# Side-chain chemistry at a minibinder interface with L-2-amino-thiazoline-4-carboxylic acid hydrolase

A surface that mixes hydrocarbon with charge poses a double problem: a binder has to shield the nonpolar groups from water while leaving the polar ones solvated or paired. The site considered here, on L-2-amino-thiazoline-4-carboxylic acid hydrolase from Bacillota, placed aromatic and aliphatic side chains alongside lysines and a serine.

Target sequence, possibly a single domain of the enzyme: MLLKIIQFYMPEFIKKKKLNELFRLTADAFQSELPELQGFSFAACLTKYALFTKEQAERYVQSGCPLEEVKHRLYQNSWIFGQKLRKSLQIGTWEEAVTALKAIYKVIGIDFQYDRQGEIIIKQCFFSKYYSGEVCSLVSSLDEGLAAGLSGGGRLCFYQRITEGGSCCKGYFSGGL

Starting minibinder, 72 residues: MSIAEAREEIAILKTQIQGYMAKKFDVDDKDDEDPDNEDLIEEKRQLVMKLAVKMKRLKAVSFELARKLANQ

Structure prediction before any mutation:
Amino acid sequence: MLLKIIQFYMPEFIKKKKLNELFRLTADAFQSELPELQGFSFAACLTKYALFTKEQAERYVQSGCPLEEVKHRLYQNSWIFGQKLRKSLQIGTWEEAVTALKAIYKVIGIDFQYDRQGEIIIKQCFFSKYYSGEVCSLVSSLDEGLAAGLSGGGRLCFYQRITEGGSCCKGYFSGGL
Amino acid sequence: MSIAEAREEIAILKTQIQGYMAKKFDVDDKDDEDPDNEDLIEEKRQLVMKLAVKMKRLKAVSFELARKLANQ
Repeated sequence: MLLKIIQFYMPEFIKKKKLNELFRLTADAFQSELPELQGFSFAACLTKYALFTKEQAERYVQSGCPLEEVKHRLYQNSWIFGQKLRKSLQIGTWEEAVTALKAIYKVIGIDFQYDRQGEIIIKQCFFSKYYSGEVCSLVSSLDEGLAAGLSGGGRLCFYQRITEGGSCCKGYFSGGL
Repeated sequence: MSIAEAREEIAILKTQIQGYMAKKFDVDDKDDEDPDNEDLIEEKRQLVMKLAVKMKRLKAVSFELARKLANQ
């Protein structure tokens, strides 16, 4: 029901509210301060999010420290976010979970395509113009957690990335609802 | 219904939908903290029903507007 409504029309303030929630959970996982977001458009906040995430991911990659802890926090925070969205959107089937993930990605500039065999293809990704392959690989933990929370345990896994020279991102999404 | 009337009704419906959606997400936040509250459960149900009614009307008016513009 509500999922069909947001597919037809999603108000700008809802997009900004959810982006702010995503921004906060991402900053928390990186143990960093959230920059000022009030007074900016959705497009400006999305750009700020990409630059912030790039900078924080680079800080961790360049530190030389093991990345397991930050990957875990990214996964866990996004998993909780996905679970809340699943309840809020009343997602009860795998098809609804895939539809919701596709809609969320569309809002943030990712053209998520899914076939019935479980393969995904992303031909355009807003973040690919900001992220290196190492950054994208680290931040993928956030995507994996979101997908799992939204789908009740589904696994999102990428085996090809635009940021690593691919013509598109390719992966699988399966194993949930 | 004229083109101008359809455009005006679409704007009103979008404002109403925005209001109900804002309330729905606020109620979702409260429900996470008090999940067995019958008043919150009923409020969510009423908001979803109001959203469904407004969205059905928005789709109908949007389709009518598109048809009128194509016939100009």

Nothing was measured at the bench, and every structure and outcome below is a computed prediction.

At the start, binder helix 1 ran across the target's Tyr9, Pro11, Phe13 and Ile14 and made polar contacts with its Lys17 and Ser88. Helix 2 covered target Met1, Ile5 and Phe8. Each variant was built on the baseline, meaning the best design up to that point, and compared with it.

## Variant 1: I17N

I17N was predicted to destabilize the complex severely. Ile17, in binder helix 1, had rested against target Tyr9, and with asparagine there the binder could not be placed reliably. An amide may have been costly to withdraw from water beside that ring, although no dependable structure was available to show it. The edit was dropped.

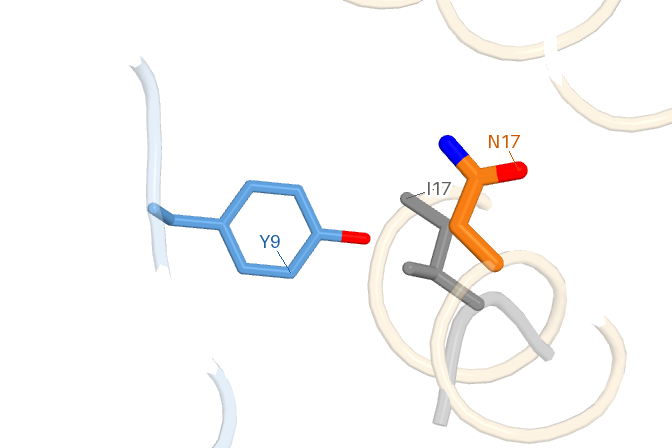
I17N beside target Tyr9, with the old side chain in gray, the new one in orange and the target in blue. These views use one predicted model apiece and draw its polar contacts as dashes; the discussion ignores those that don't recur across predictions.

## Variant 2: K14R and A52I

With K14R and A52I, the modelled interaction was essentially unchanged. Arginine in helix 1 lay against target Tyr9 as lysine had, and isoleucine in helix 2 took over alanine's contact with target Met1. The larger side chains found no new partners, and neither was kept.

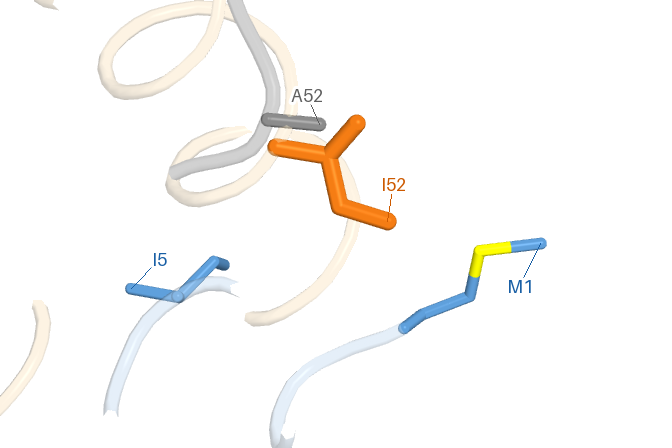
A52I with target Met1 and Ile5.

## Variant 3: M21I and M55F

The modelled interface held level under M21I and M55F. In helix 1, Ile21 kept methionine's contacts with target Pro11 and Ile14 and added Leu2. In helix 2, Phe55 retained target Ile5 and Phe8 but exchanged Tyr9 for Lys4, while binder Leu51 came against target Ile5. Gains and losses may have cancelled, and the baseline stood.

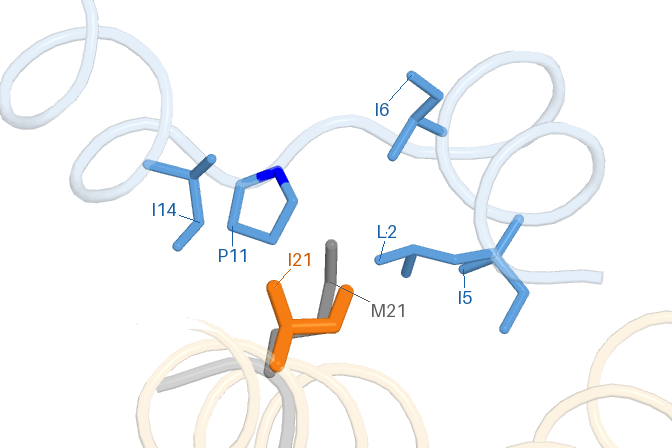
M21I among target Leu2, Ile5, Ile6, Pro11 and Ile14.

## Variant 4: M21F and F25S

Together, M21F and F25S in helix 1 were predicted to stabilize the complex. Binder Met21 had touched target Pro11 and Ile14, whereas Phe21 also reached Ile5 and Ile6. Binder Phe25 had lain across target Ile14, Lys17 and Lys18; Ser25 instead formed a hydrogen bond to Lys17. A salt bridge also appeared between binder Asp31 and target Lys87.

In effect, an aromatic ring moved from a partly charged neighborhood to a nonpolar one, and a hydroxyl took its former place. That plausibly suited both surfaces, but the contributions were not separated. Both edits entered the baseline.

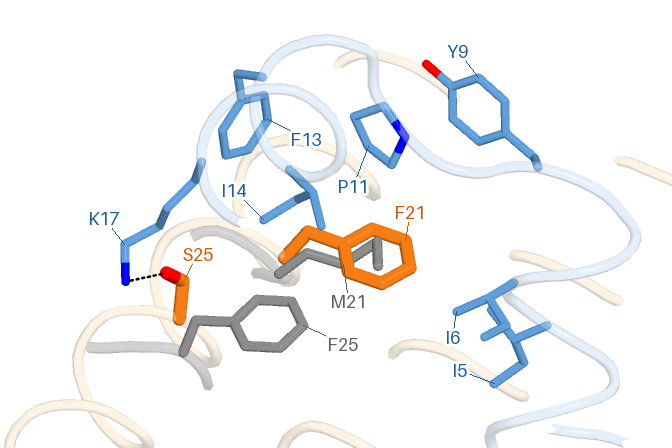
M21F and F25S with target residues including Ile5, Ile6, Pro11, Ile14 and Lys17.

## Variant 5: D28I

After D28I, the modelled interaction became much weaker. Asp28 in binder helix 1 had sat against target Ser88 and hydrogen-bonded to it, and the variant had no trustworthy bound arrangement. Isoleucine cannot accept a hydrogen bond, so loss of that pairing was a likely cause. Aspartate stayed.

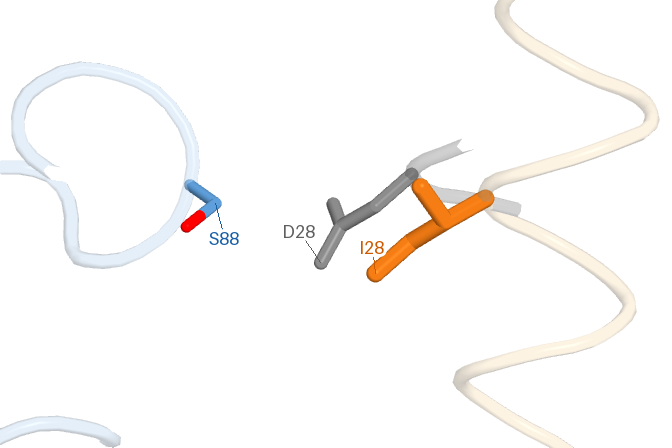
D28I next to target Ser88.

## Variant 6: P35Q

P35Q made no appreciable difference to the modelled interface. Proline in this binder loop only grazed target Lys87, and so did glutamine. The position seemed too peripheral for the exchange to matter, and the edit was set aside.

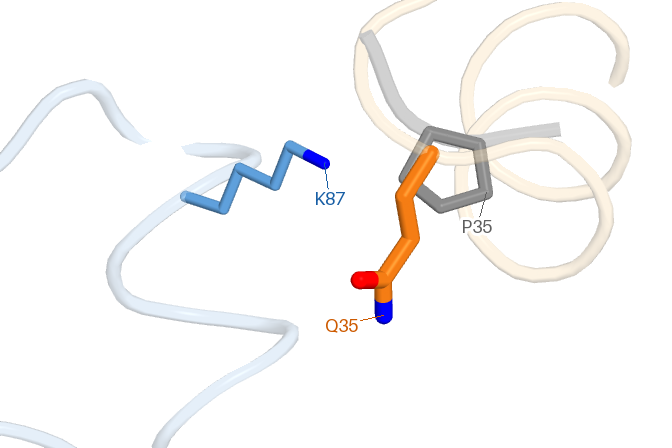
P35Q near target Lys87.

## Variant 7: I17E

The modelled interface deteriorated with I17E. Glutamate still lay against target Tyr9, and binder Phe21 gained a contact with that ring, so the contacts alone did not explain the decline. One possible cost was the partial burial of a carboxylate with no compensating charge. The baseline kept Ile17.

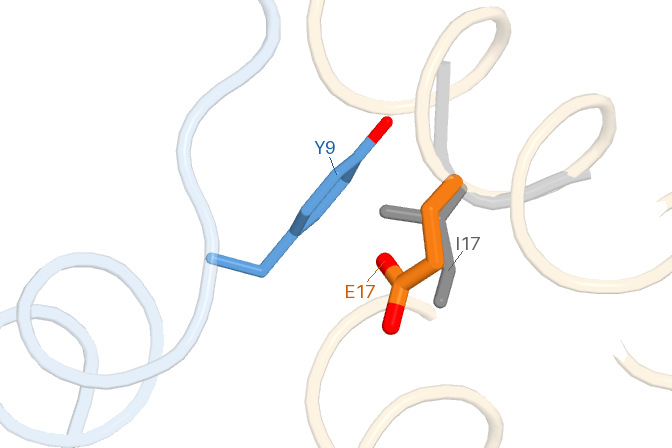
I17E alongside target Tyr9.

## Variant 8: K24G and K44Y

Combining K24G with K44Y was predicted to destabilize the complex greatly. Lys24 in binder helix 1 had hydrogen-bonded to the backbone and side chain of target Ser88, while Lys44 in helix 2 had skimmed target Lys87. No reliable binding geometry remained. Glycine may have loosened its helix, or tyrosine may have crowded the interface, and the paired edits left the cause unresolved. Both were discarded.

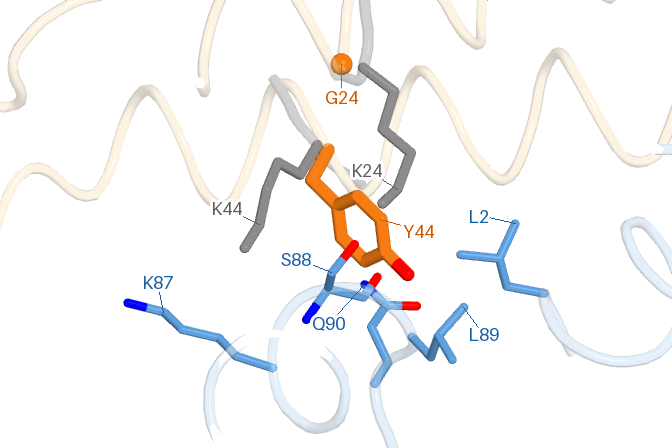
K24G and K44Y laid onto the earlier design's pose, with target Leu2, Lys87, Ser88, Leu89 and Gln90.

## Variant 9: D32Y and A52N

Predicted stability stayed about the same with D32Y and A52N. Tyrosine in helix 1 leaned on target Lys84 just as aspartate had. Binder Asn52 touched target Met1, where alanine in this baseline had only brushed Ile5. Neither position appeared very selective, and neither edit was carried forward.

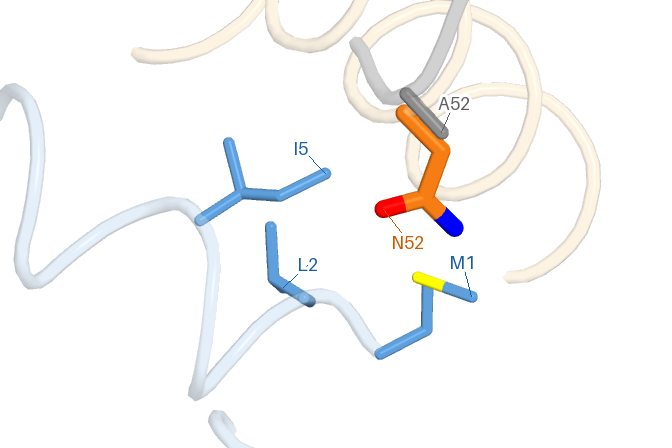
A52N with target Met1, Leu2 and Ile5.

## Variant 10: I17S and V48I

The modelled interaction grew stronger with I17S and V48I. In binder helix 2, Val48 had scarcely reached target Leu2 and Gln90, and the longer isoleucine settled against both. Binder Ser17 largely gave up isoleucine's contact with target Tyr9, while binder Phe21 gained that ring and binder Asp31 pressed against target Lys87.

The extra carbon at position 48 may have filled a gap, though neither edit was tested alone. Serine's acceptability here suggested that the trouble with asparagine and glutamate lay in their larger polar groups, or in their different sequence backgrounds, more than in the loss of isoleucine. Both edits joined the baseline.

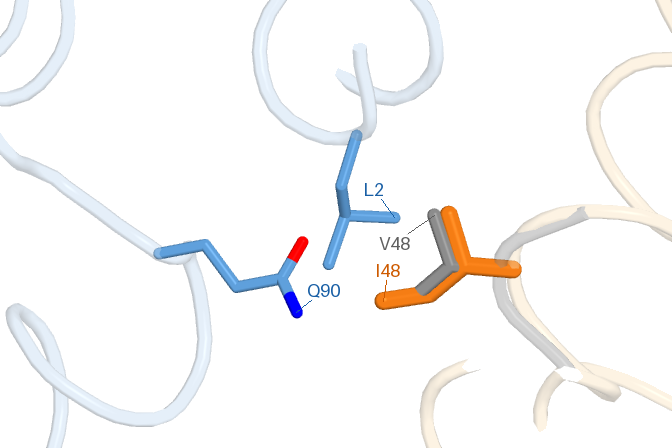
V48I beside target Leu2 and Gln90.

## Variant 11: D28V and D36E

With D28V and D36E, the modelled interface deteriorated sharply. Binder Asp28 had been hydrogen-bonded to target Ser88, and Asp36 in the binder loop had made only glancing contact with target Lys87. Afterward, the binder's placement was uncertain. Since D36E preserved the charge and D28I alone had behaved similarly, valine was the likelier cause. Neither edit was retained.

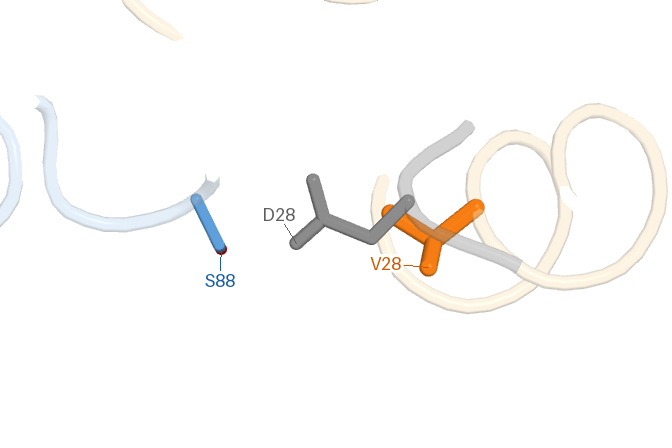
D28V next to target Ser88.

## Variant 12: A52L

A52L left the strength of the modelled interaction about where it was. Leucine reached target Met1 and Leu2, in place of alanine's faint contact with Ile5, and binder Leu58 met target Tyr9. Residues at a chain terminus are often mobile, which may explain why covering them brought no clear return. Alanine remained.

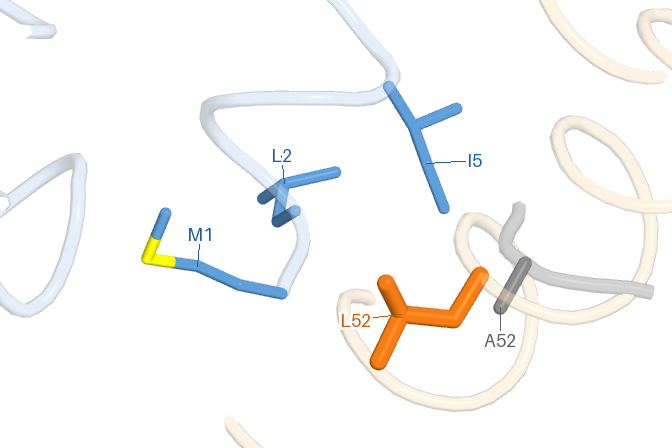
A52L among target Met1, Leu2 and Ile5.

## Variant 13: Q18G and E38A

The pair Q18G and E38A was predicted to be roughly neutral. Gln18 in binder helix 1 had hydrogen-bonded to target Tyr9 and lain against Pro11 and Phe13, whereas glycine kept only a marginal contact with Phe13. Position 38 in helix 2 had no consistent target partner before or after. The contacts did not explain why this loss was tolerated. The baseline was unchanged.

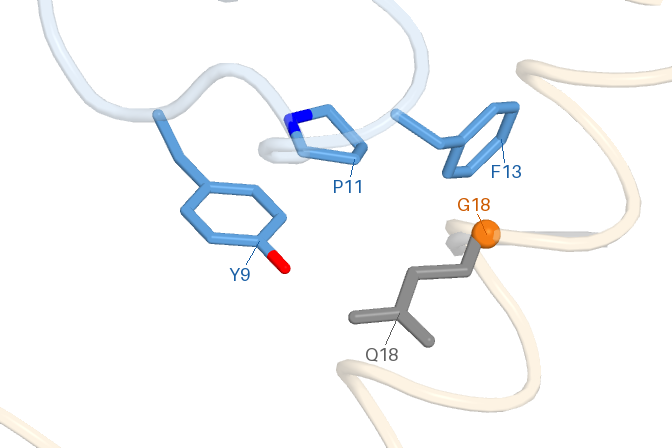
Q18G with target Tyr9, Pro11 and Phe13.

## Variant 14: Q18N

Q18N improved the modelled interface. Asparagine preserved glutamine's hydrogen bond to target Tyr9 and its packing against Pro11 and Phe13, so new partners could not account for the gain. Being one methylene shorter, it may have presented the amide with less strain or less loss of flexibility. The edit was adopted.

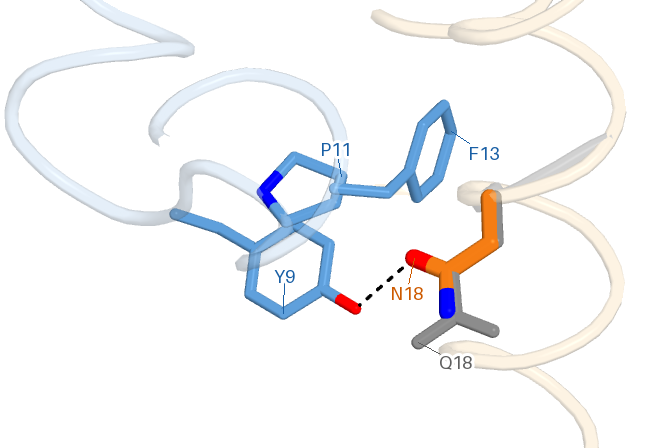
Q18N with target Tyr9, Pro11 and Phe13.

## Variant 15: M55A

Little changed in the predicted stability of the complex after M55A. Methionine had spanned target Ile5, Phe8 and Tyr9, but alanine reached only Ile5, and binder Phe21 lost its own contact with that residue. Meanwhile, binder Ser17 and Leu58 closed against target Tyr9, perhaps compensating. Met55 stayed in the baseline.

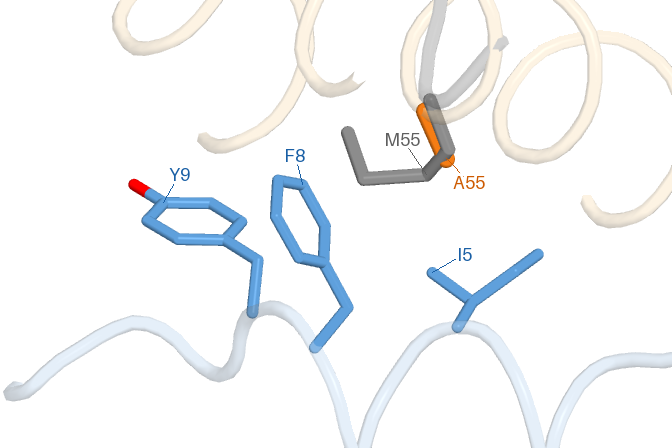
M55A facing target Ile5, Phe8 and Tyr9.

## Variant 16: K24I

K24I was predicted to stabilize the complex. The hydrogen bonds from binder Lys24 to target Ser88 disappeared, and isoleucine made only slight contact with target Leu2. Elsewhere, binder Lys44 took over the bond to the Ser88 backbone, binder Leu51 settled against target Ile5, and binder Asp28 lost its packing against Ser88 while keeping its hydrogen bond.

Because isoleucine itself touched so little, the benefit probably came from the rearrangement of other side chains. The edit was carried forward.

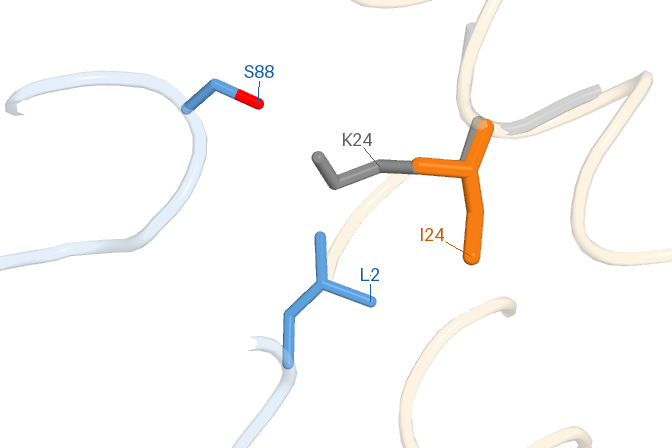
K24I near target Leu2 and Ser88.

## Variant 17: L51K and M55F

The modelled interaction became far weaker with L51K and M55F in helix 2. Lysine still touched target Ile5, as leucine had, while Phe55 kept target Ile5 and Phe8 but lost Tyr9. M55F had appeared in a neutral pair earlier, and M55A had also lost Tyr9 without penalty. A charge placed beside nonpolar Ile5 was therefore the more plausible cause, although L51K was not isolated. Both edits were rejected.

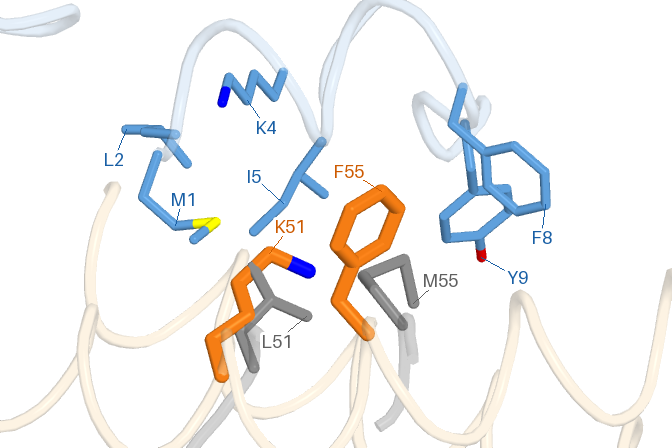
L51K and M55F with target Met1, Leu2, Lys4, Ile5, Phe8 and Tyr9.

## Variant 18: S17A

Under S17A, the modelled interface neither improved nor deteriorated appreciably. Alanine, like serine, hardly reached target Tyr9, suggesting that the hydroxyl contributed little. Serine was retained.

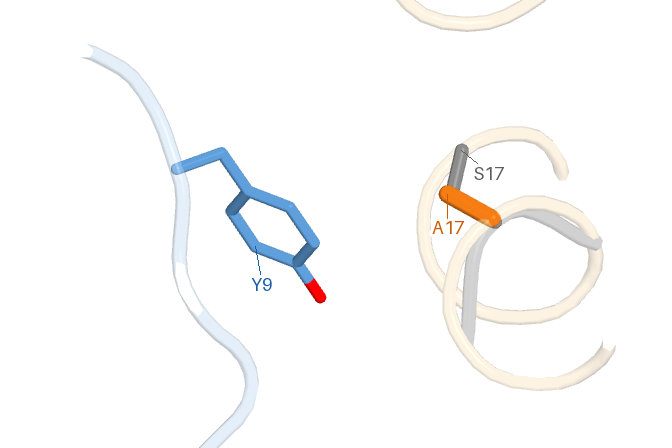
S17A beside target Tyr9.

## The resulting design

The best design overall was variant 16, which carried I17S, Q18N, M21F, K24I, F25S and V48I. Its interface was predicted with confidence, and its modelled interaction was much stronger than that of the starting design.

Final sequence: MSIAEAREEIAILKTQSNGYFAKISDVDDKDDEDPDNEDLIEEKRQLIMKLAVKMKRLKAVSFELARKLANQ

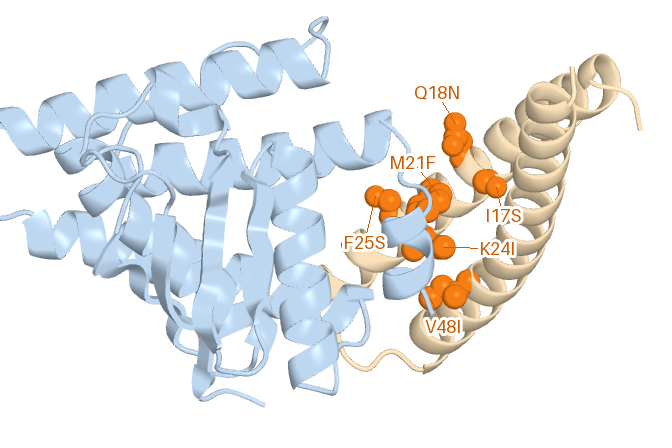
The whole final complex, with the target in pale blue, the binder in pale orange and the side chains that differ from the start as orange spheres.

## What this target wants from a binder

Over the nonpolar patch, the predictions favored an aromatic residue at binder position 21, introduced together with a small hydrogen-bonding residue at 25. Phe21 ultimately covered target Ile5, Ile6, Tyr9, Pro11 and Ile14. A short amide at binder position 18 was preferred for pairing with target Tyr9. Binder Lys14, Ala22, Leu51, Met55, Leu58 and Lys59 completed the cover, although position 55 tolerated alanine. Isoleucine was favored at binder position 24, and at 48 in combination with a small residue at 17, though none of these was a main contact in the final complex.

At the polar edge, the favored design kept binder Asp28 as a hydrogen-bond acceptor for target Ser88, with binder Lys44 bonded to that serine's backbone. Binder Ser25 and Asp29 paired with target Lys17, despite the like charge of target Glu21 near Asp29, and binder Asp31 paired with target Lys87.

The predictions argued against branched hydrocarbons at binder position 28 and against asparagine or glutamate at 17. They also disfavored K24G with K44Y, and L51K with M55F. Extra bulk at position 52 offered no predicted advantage, even where it added contacts.